The target is a bacterial SnoaL-like domain-containing protein.

Target sequence: MPINLPRPIAAYFAADRADGEAVARCFTEDAVVQDEGRTHGGRPAIAAWKADASARYAYTSEPVAMDESDGRTVVTCHLAGDFPGSPVDLRFFFRLQGDKIASLEIIP

Starting nanobody, numbered sequentially along the chain: QLQLVESGGGLVQAGGSMRLSCAASGTISDSLIGWHRQAPGKQRELVAKIVGDSLTYDDSVKGRFTISRDNTKNTVYLQMNSLKVEDTAVYYCAAVKLGGSRRGYWGQGTQVTVSS

The two are predicted to dock like this:
Amino acid sequence: MPINLPRPIAAYFAADRADGEAVARCFTEDAVVQDEGRTHGGRPAIAAWKADASARYAYTSEPVAMDESDGRTVVTCHLAGDFPGSPVDLRFFFRLQGDKIASLEIIP
Amino acid sequence: QLQLVESGGGLVQAGGSMRLSCAASGTISDSLIGWHRQAPGKQRELVAKIVGDSLTYDDSVKGRFTISRDNTKNTVYLQMNSLKVEDTAVYYCAAVKLGGSRRGYWGQGTQVTVSS
């Protein structure tokens, strides 16, 4: 069943198909992304983070489940592509502020 | 730059056991970690993977092989029991960073030879 994502999160996944600058615009100016034990703060760092990711493997990210936990929207994404060990599910923990994303944490 | 080093391979008789280790030069807790193998003349294939709390095995090794991880040592293991001649291959450890970097890293492999 297709899941009904909050608009800012749907925009994130749509932008993820485009480029890192589009992804960064889905976030607040002071937003934080936590990924692979690292923190990326502010839109320029988030754009760079996402641009690097796009350059390495070809894959799709498909939201397949959504839940709520401690004020965060938790989206389970099915990633499939040319990376070793594909496919895999990852959890994306979004905190929203208005129509933008204030924080994102990606955990397996 | 993450580096992976496999060890523990060698010669073993059919029915025997062997444990492979994959030592990583950095944090692997947020990674998709897999053991792959390549038999002579064949394509490299996924044997087992671990991501978060999820474990996945190829049907040919279910019940015989166990993947595990020690995050404090940045090491992944493959316990191989009830070995068969067809398990003979070079075994590779792979780590995939799936967040921002989306990078993959491979070890150089360790030979496992199962004799009848």
């Amino acid at each position: 069943m297709p899941i009904n994502l909050p608009r800012p999160i749907a925009a994130y996944f749509a932008a993820d198909r485009a480029d890192g600058e589009a992804v960064a615009r889905c976030f607040t100016e002071d937003a934080v992304v936590q990924d692979e034990g690292r923190t990326h703060g502010g839109r320029p760092a988030i754009a760079a983070w996402k641009a690097d990711a796009s350059a390495r493997y070809a894959y799709t990210s498909e939201p397949v489940a959504m839940d709520e936990s401690d004020g965060r929207t938790v989206v389970t994404c099915h990633l499939a592509g040319d990376f070793p060990g594909s496919p895999v599910d990852l959890r994306f923990f979004f905190r929203l502020q208005g129509d933008k994303i204030a924080s994102l944490e990606i955990i397996p | 730059q993450l580096q992976l080093v496999e060890s523990g391979g060698g010669l073993v008789q059919a029915g025997g056991s062997m444990r492979l280790s994959c030592a990583a030069s950095g944090t692997i807790s947020d990674s998709l970690i897999g053991w792959h193998r390549q038999a002579p003349g064949k394509q490299r294939e996924l044997v087992a993977k671990i991501v978060g709390d999820s474990l996945t095995y190829d049907d040919s090794v279910k019940g015989r092989f166990t993947i595990s991880r020690d995050n404090t040592k940045n090491t992944v293991y493959l316990q191989m029991n009830s070995l068969k001649v067809e398990d003979t291959a070079v075994y590779y450890c792979a780590a995939v960073k799936l967040g921002g970097s989306r990078r993959g890293y491979w070890g150089q492999g360790t030979q496992v030879t199962v004799s009848s």

All structures and effects described here are computed, and none has been confirmed by experiment.

## Candidate 1

Ser29Gly/Gly104Ala in the binder is expected to enhance affinity. In CDR3, Gly104 only grazes target Tyr57, whereas alanine rests against target Pro84, as binder Ala94 now does too. Position 29 in CDR1 makes no lasting contact either way. A methyl group on the proline ring plausibly helps, although neither replacement is tested alone. This candidate becomes the incumbent, the design on which further replacements are made.

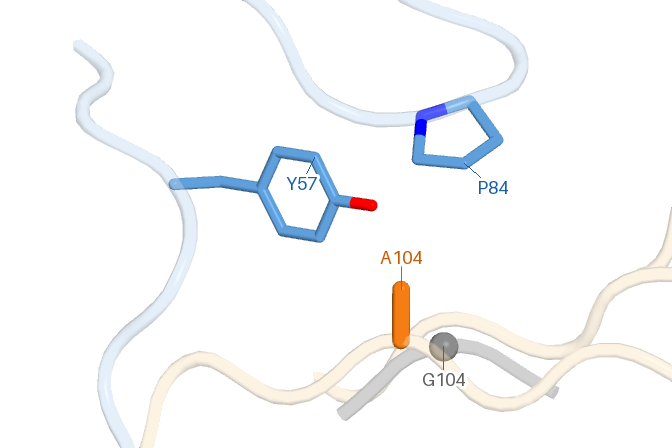
Gly104Ala beside target Tyr57 and Pro84, with the old side chain gray, the new one orange and target residues blue. The close-ups each come from a single predicted structure, whose polar contacts are dashed; the text goes by what most predictions agree on, which may be fewer bonds.

## Candidate 2

Val96Leu/Gly99Val is expected to reduce affinity relative to the incumbent. Val99 reaches target Trp49, Phe92 and Ile106, but Leu96 trades target Pro84 for Tyr57, and binder Gly100 loses its backbone hydrogen bond to target Asp35. The extra bulk may shift CDR3.

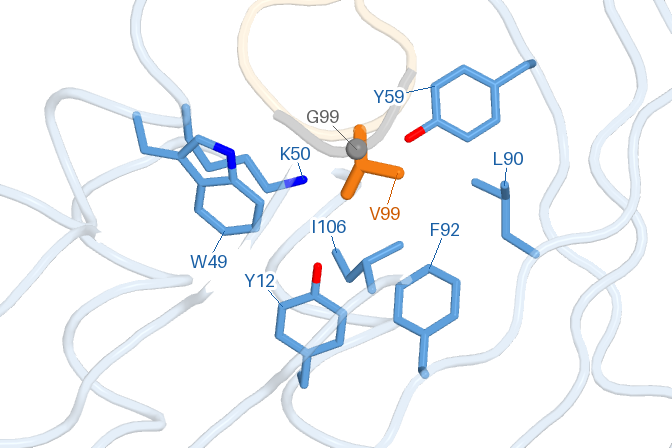
Gly99Val among target residues including Trp49, Phe92 and Ile106.

## Candidate 3

Reduced affinity is predicted for the framework replacement Lys49Thr. Lysine hydrogen-bonds to the target backbone at Gly85 and Pro87. Threonine is probably too short to do so, though this candidate cannot be placed reliably on the target.

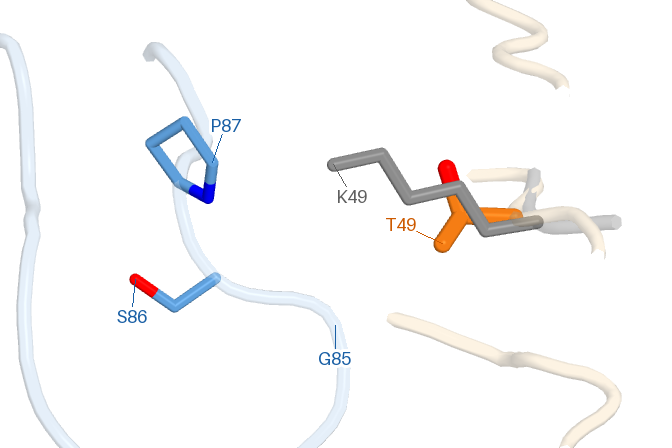
Lys49Thr beside target Gly85, Ser86 and Pro87.

## Candidate 4

With Leu98Pro/Gly99Pro, affinity is expected to fall. Leu98 lies against target Phe83, Val88 and Leu90, of which proline keeps only Phe83. Pro99 meets target Tyr59, Leu79 and Ile106, apparently without making up for the lost packing or the constrained backbone.

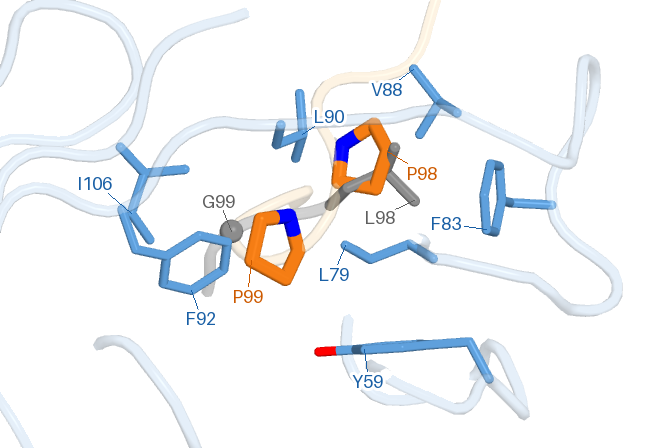
Leu98Pro/Gly99Pro among target residues including Tyr59, Phe83, Val88 and Leu90.

## Candidate 5

Lys49Phe/Ser101Asn is expected to reduce affinity sharply, and no dependable model of the complex emerges. Ser101 only brushes target Trp49 in the incumbent, while phenylalanine cannot supply the hydrogen bonds of Lys49. Position 49 is thus the likelier cause, though it is not isolated.

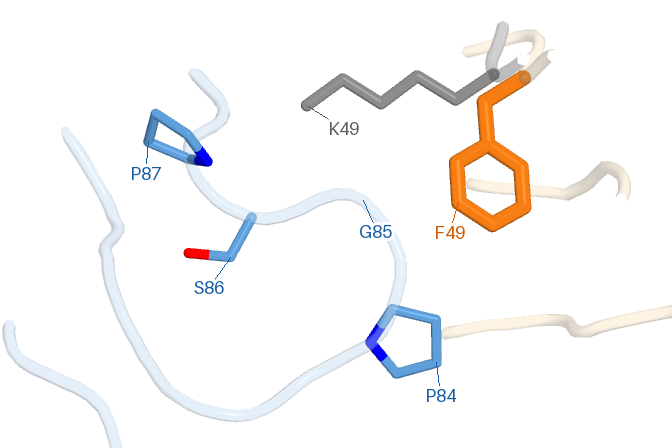
Lys49Phe beside the target loop from Pro84 to Pro87.

## Candidate 6

A large reduction in affinity is predicted for Arg103Pro. Arginine rests against target Ser54, while the proline variant has no well-defined placement. That contact hardly explains so large a loss, and proline may instead distort CDR3.

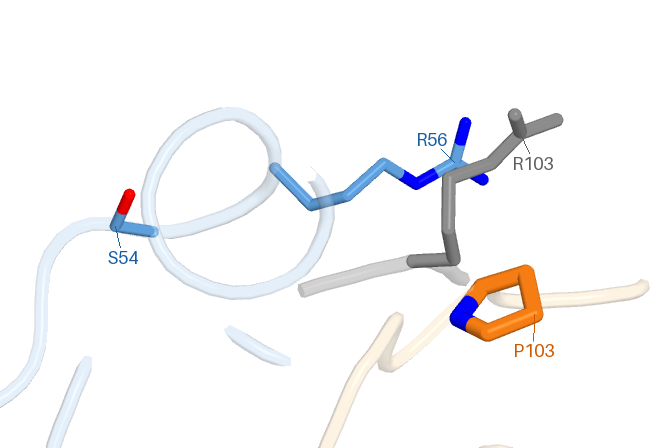
Arg103Pro near target Ser54 and Arg56.

## Candidate 7

Gly99Lys is expected to reduce affinity. Lysine keeps glycine's backbone hydrogen bond to target Lys50, forms a salt bridge with target Asp35 and touches target Leu90 and Ile106, while binder Ala94 leaves target Pro84. These mostly favorable changes do not explain the result. Burying a charge or giving up glycine's flexibility may be costly.

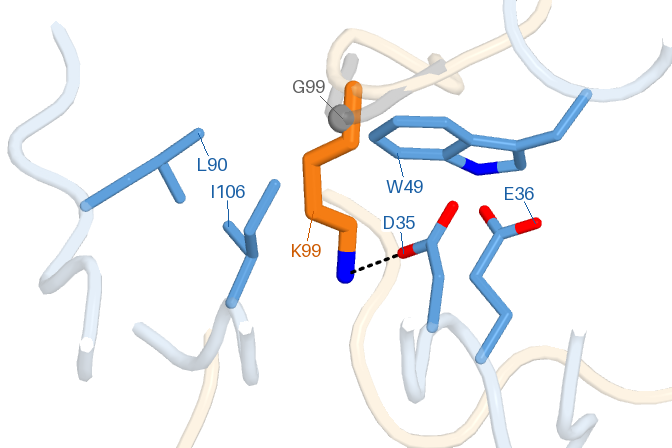
Gly99Lys with target residues including Asp35, Leu90 and Ile106.

## Candidate 8

In CDR1, Asp30Ile is expected to enhance affinity. Aspartate lies against target Pro108, whereas isoleucine lies against target Glu36. Removing a negative charge near target Asp35 and Glu36 may ease repulsion, outweighing some packing lost elsewhere. This candidate becomes the incumbent.

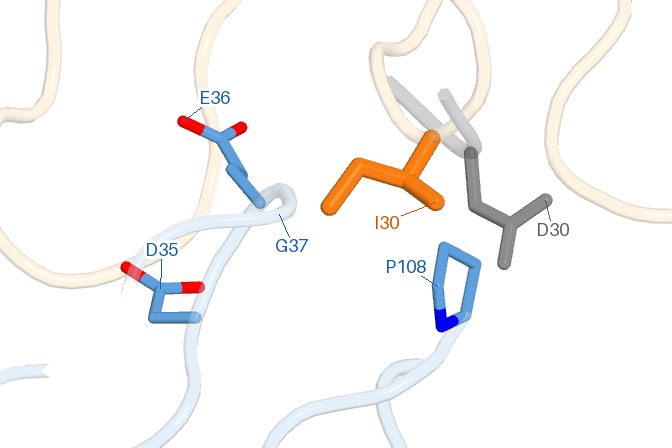
Asp30Ile near target Asp35, Glu36, Gly37 and Pro108.

## Candidate 9

The CDR2 replacement Gly52Phe lowers predicted affinity. Glycine scarcely reaches target Pro108, while phenylalanine covers both it and Ile107. Nearby packing rearranges, with binder Val51 displacing Leu32 as a partner of target Val88, but the contacts offer no clear reason for the decline.

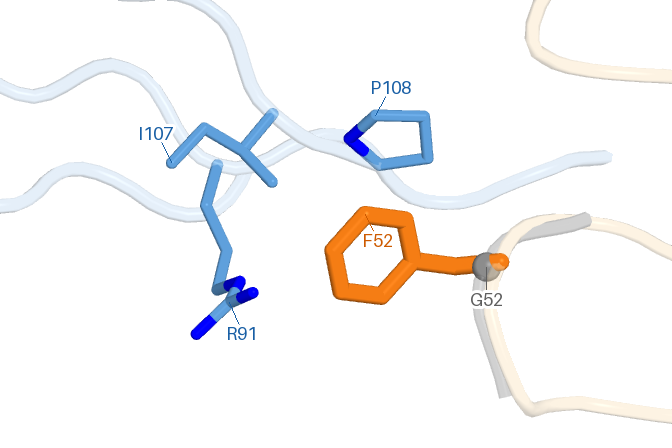
Gly52Phe beside target Arg91, Ile107 and Pro108.

## Candidate 10

Ser101Thr/Arg102Gly is expected to reduce affinity greatly. Arg102 forms a salt bridge with target Asp16, lies against target Tyr57 and Tyr59, and hydrogen-bonds to the latter. Glycine gives up nearly all of this, and the contact of Thr101 with target Asp52 seems poor compensation.

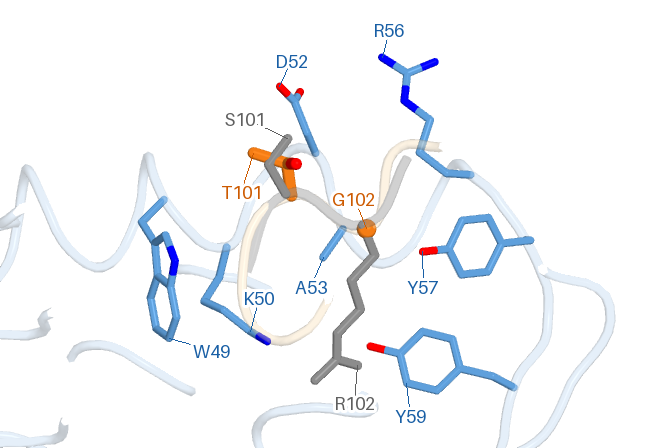
Ser101Thr/Arg102Gly among target residues including Asp52, Tyr57 and Tyr59.

## Candidate 11

Affinity is expected to drop with Gly100Pro/Arg102Leu. Leu102 loses arginine's polar contacts but nestles among target Tyr57, Tyr59 and Phe83. Pro100 meets target Trp49 and Lys50, and its backbone bonds to target Tyr59 where glycine's bonds to Asp35. Either replacement could be responsible.

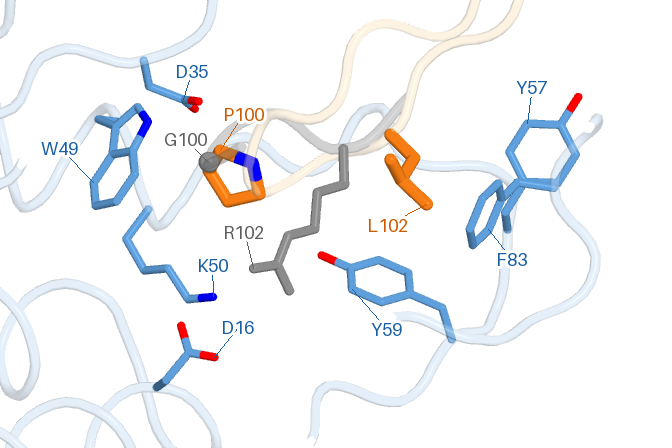
Gly100Pro/Arg102Leu with target residues including Asp35, Tyr57, Tyr59 and Phe83.

## Candidate 12

Lys97Pro/Gly100Leu brings a steep reduction in predicted affinity, and the binding geometry becomes uncertain. In the incumbent, the backbones of Lys97 and Gly100 hydrogen-bond to target Tyr57 and Asp35, respectively. A rigid ring or a bulky side chain could disturb that arrangement.

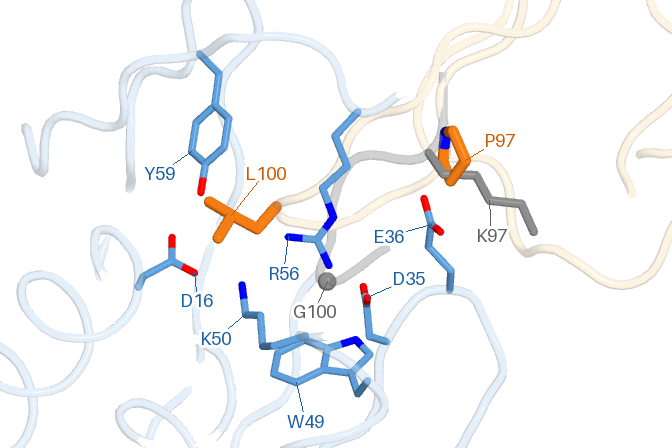
Lys97Pro/Gly100Leu laid onto the incumbent's pose, near target Asp35, Glu36 and Trp49.

## Candidate 13

Lys49Gln is expected to reduce affinity markedly. Glutamine keeps the hydrogen bond to the backbone of target Gly85 but loses that to Pro87, and binder Leu32 also slips off target Gly85. Lysine's reach and charge appear to suit these backbone carbonyls better than a neutral amide does.

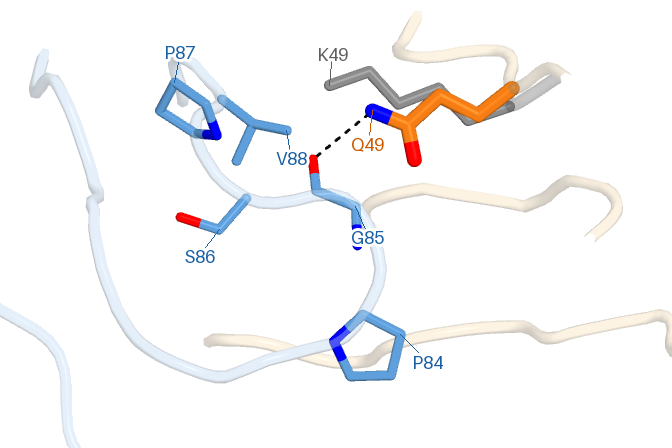
Lys49Gln beside the target segment from Pro84 to Val88.

## Candidate 14

For Lys49His/Arg103Leu, the expectation is reduced affinity. His49 still touches target Gly85 but lacks lysine's hydrogen bonds. Leu103 exchanges the salt bridge that arginine now makes with target Asp52 for packing against target Ala55 and Arg56. Both polar losses may contribute.

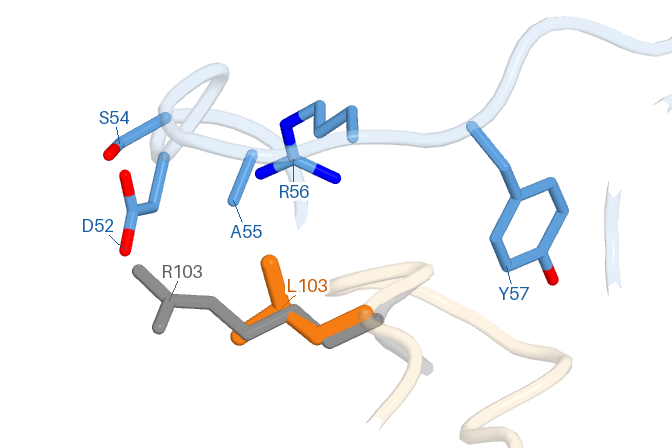
Arg103Leu near target Asp52, Ala55 and Arg56.

## Candidate 15

Leu98Val is expected to reduce affinity. Valine retains the backbone hydrogen bond to target Glu36 and the contact with target Leu90, but touches target Leu79 instead of Val88. The longer leucine probably fits this hydrophobic patch better.

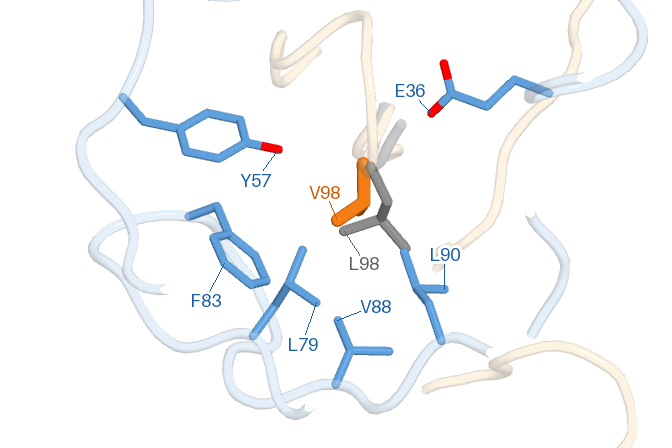
Leu98Val among target residues including Leu79, Val88 and Leu90.

## Candidate 16

Much lower affinity is predicted for Lys49His/Gly100Gln, which yields no trustworthy binding geometry. The replacements may disrupt the hydrogen bonds from Lys49 to the target backbone and from Gly100 to target Asp35, but their effects cannot be separated.

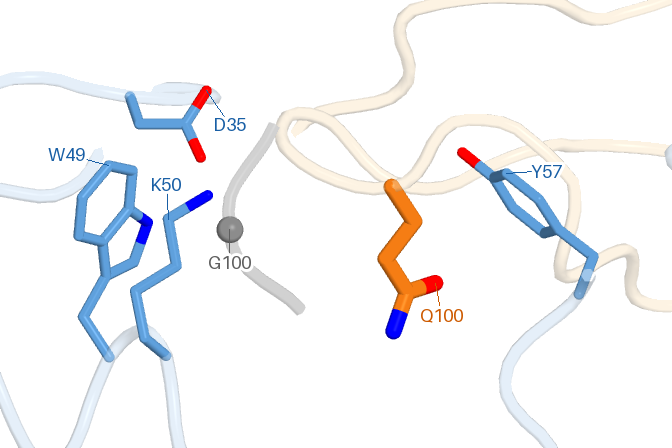
Gly100Gln laid onto the incumbent's pose, near target Asp35, Trp49, Lys50 and Tyr57.

## Candidate 17

Lys97Ser/Arg102Leu is expected to enhance affinity. Lys97 leans on target Glu36, whereas serine hydrogen-bonds to it, as the backbone of binder Ser31 now does too. The backbone bond from position 97 to target Tyr57 is lost. Leu102 gives up the salt bridge to target Asp16, but removes a positive charge near target Lys50 and sits among target Tyr57, Tyr59 and Phe83. Since Arg102Leu also occurs in the unfavorable candidate 11, the gain can be credited only to the pair, which is carried forward.

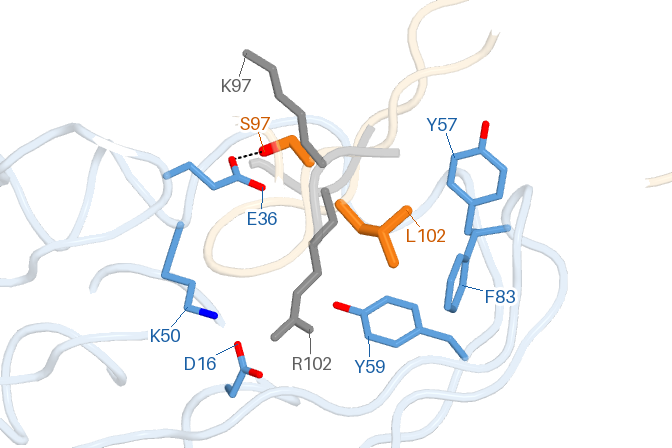
Lys97Ser/Arg102Leu with target residues including Glu36, Tyr57, Tyr59 and Phe83.

## What the predictions favor

Candidate 17 is the best design overall. It carries Ser29Gly/Asp30Ile/Lys97Ser/Arg102Leu/Gly104Ala, has a confidently modelled interface and is expected to bind far more strongly than the starting nanobody.

Final sequence: QLQLVESGGGLVQAGGSMRLSCAASGTIGISLIGWHRQAPGKQRELVAKIVGDSLTYDDSVKGRFTISRDNTKNTVYLQMNSLKVEDTAVYYCAAVSLGGSLRAYWGQGTQVTVSS

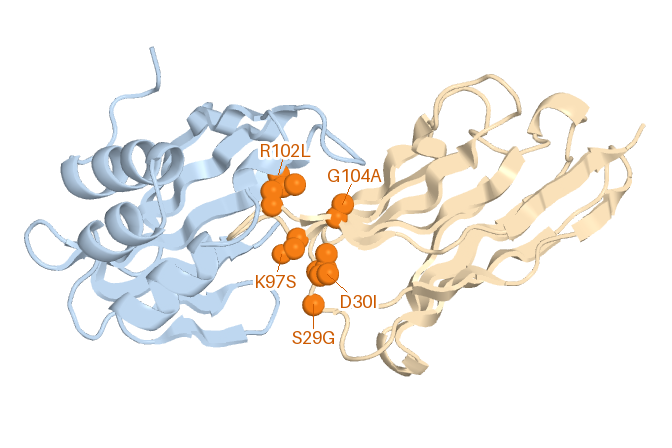
The final complex, with the target pale blue, the binder pale orange and side chains that differ from the start as orange spheres.

The predictions favor a binder that grips the target segment from Phe83 to Val88. Binder Lys49 supplies a long, charged donor for its backbone, while binder Leu32, His36, Leu46, Val51, Val96, Ala104 and Trp106 pack around it. Position 98 favors leucine against target Phe83, Val88 and Leu90.

Near target Glu36, the binder fares better with isoleucine than aspartate at position 30, although Ile30 keeps no steady contact in the final model. A small hydrogen-bonding serine at 97 is favored together with a hydrophobic leucine at 102, which faces the target's aromatic rings. Binder positions 99 and 100 are best left as glycines, whose backbones bond to target Lys50 and Asp35.

The predictions disfavor replacing Lys49, shortening Leu98, adding bulk at binder positions 52, 99 or 100, stripping the side chain from 102, and placing proline at the CDR3 positions tried, though several of these lessons rest on paired replacements. Added contacts alone do not ensure higher predicted affinity.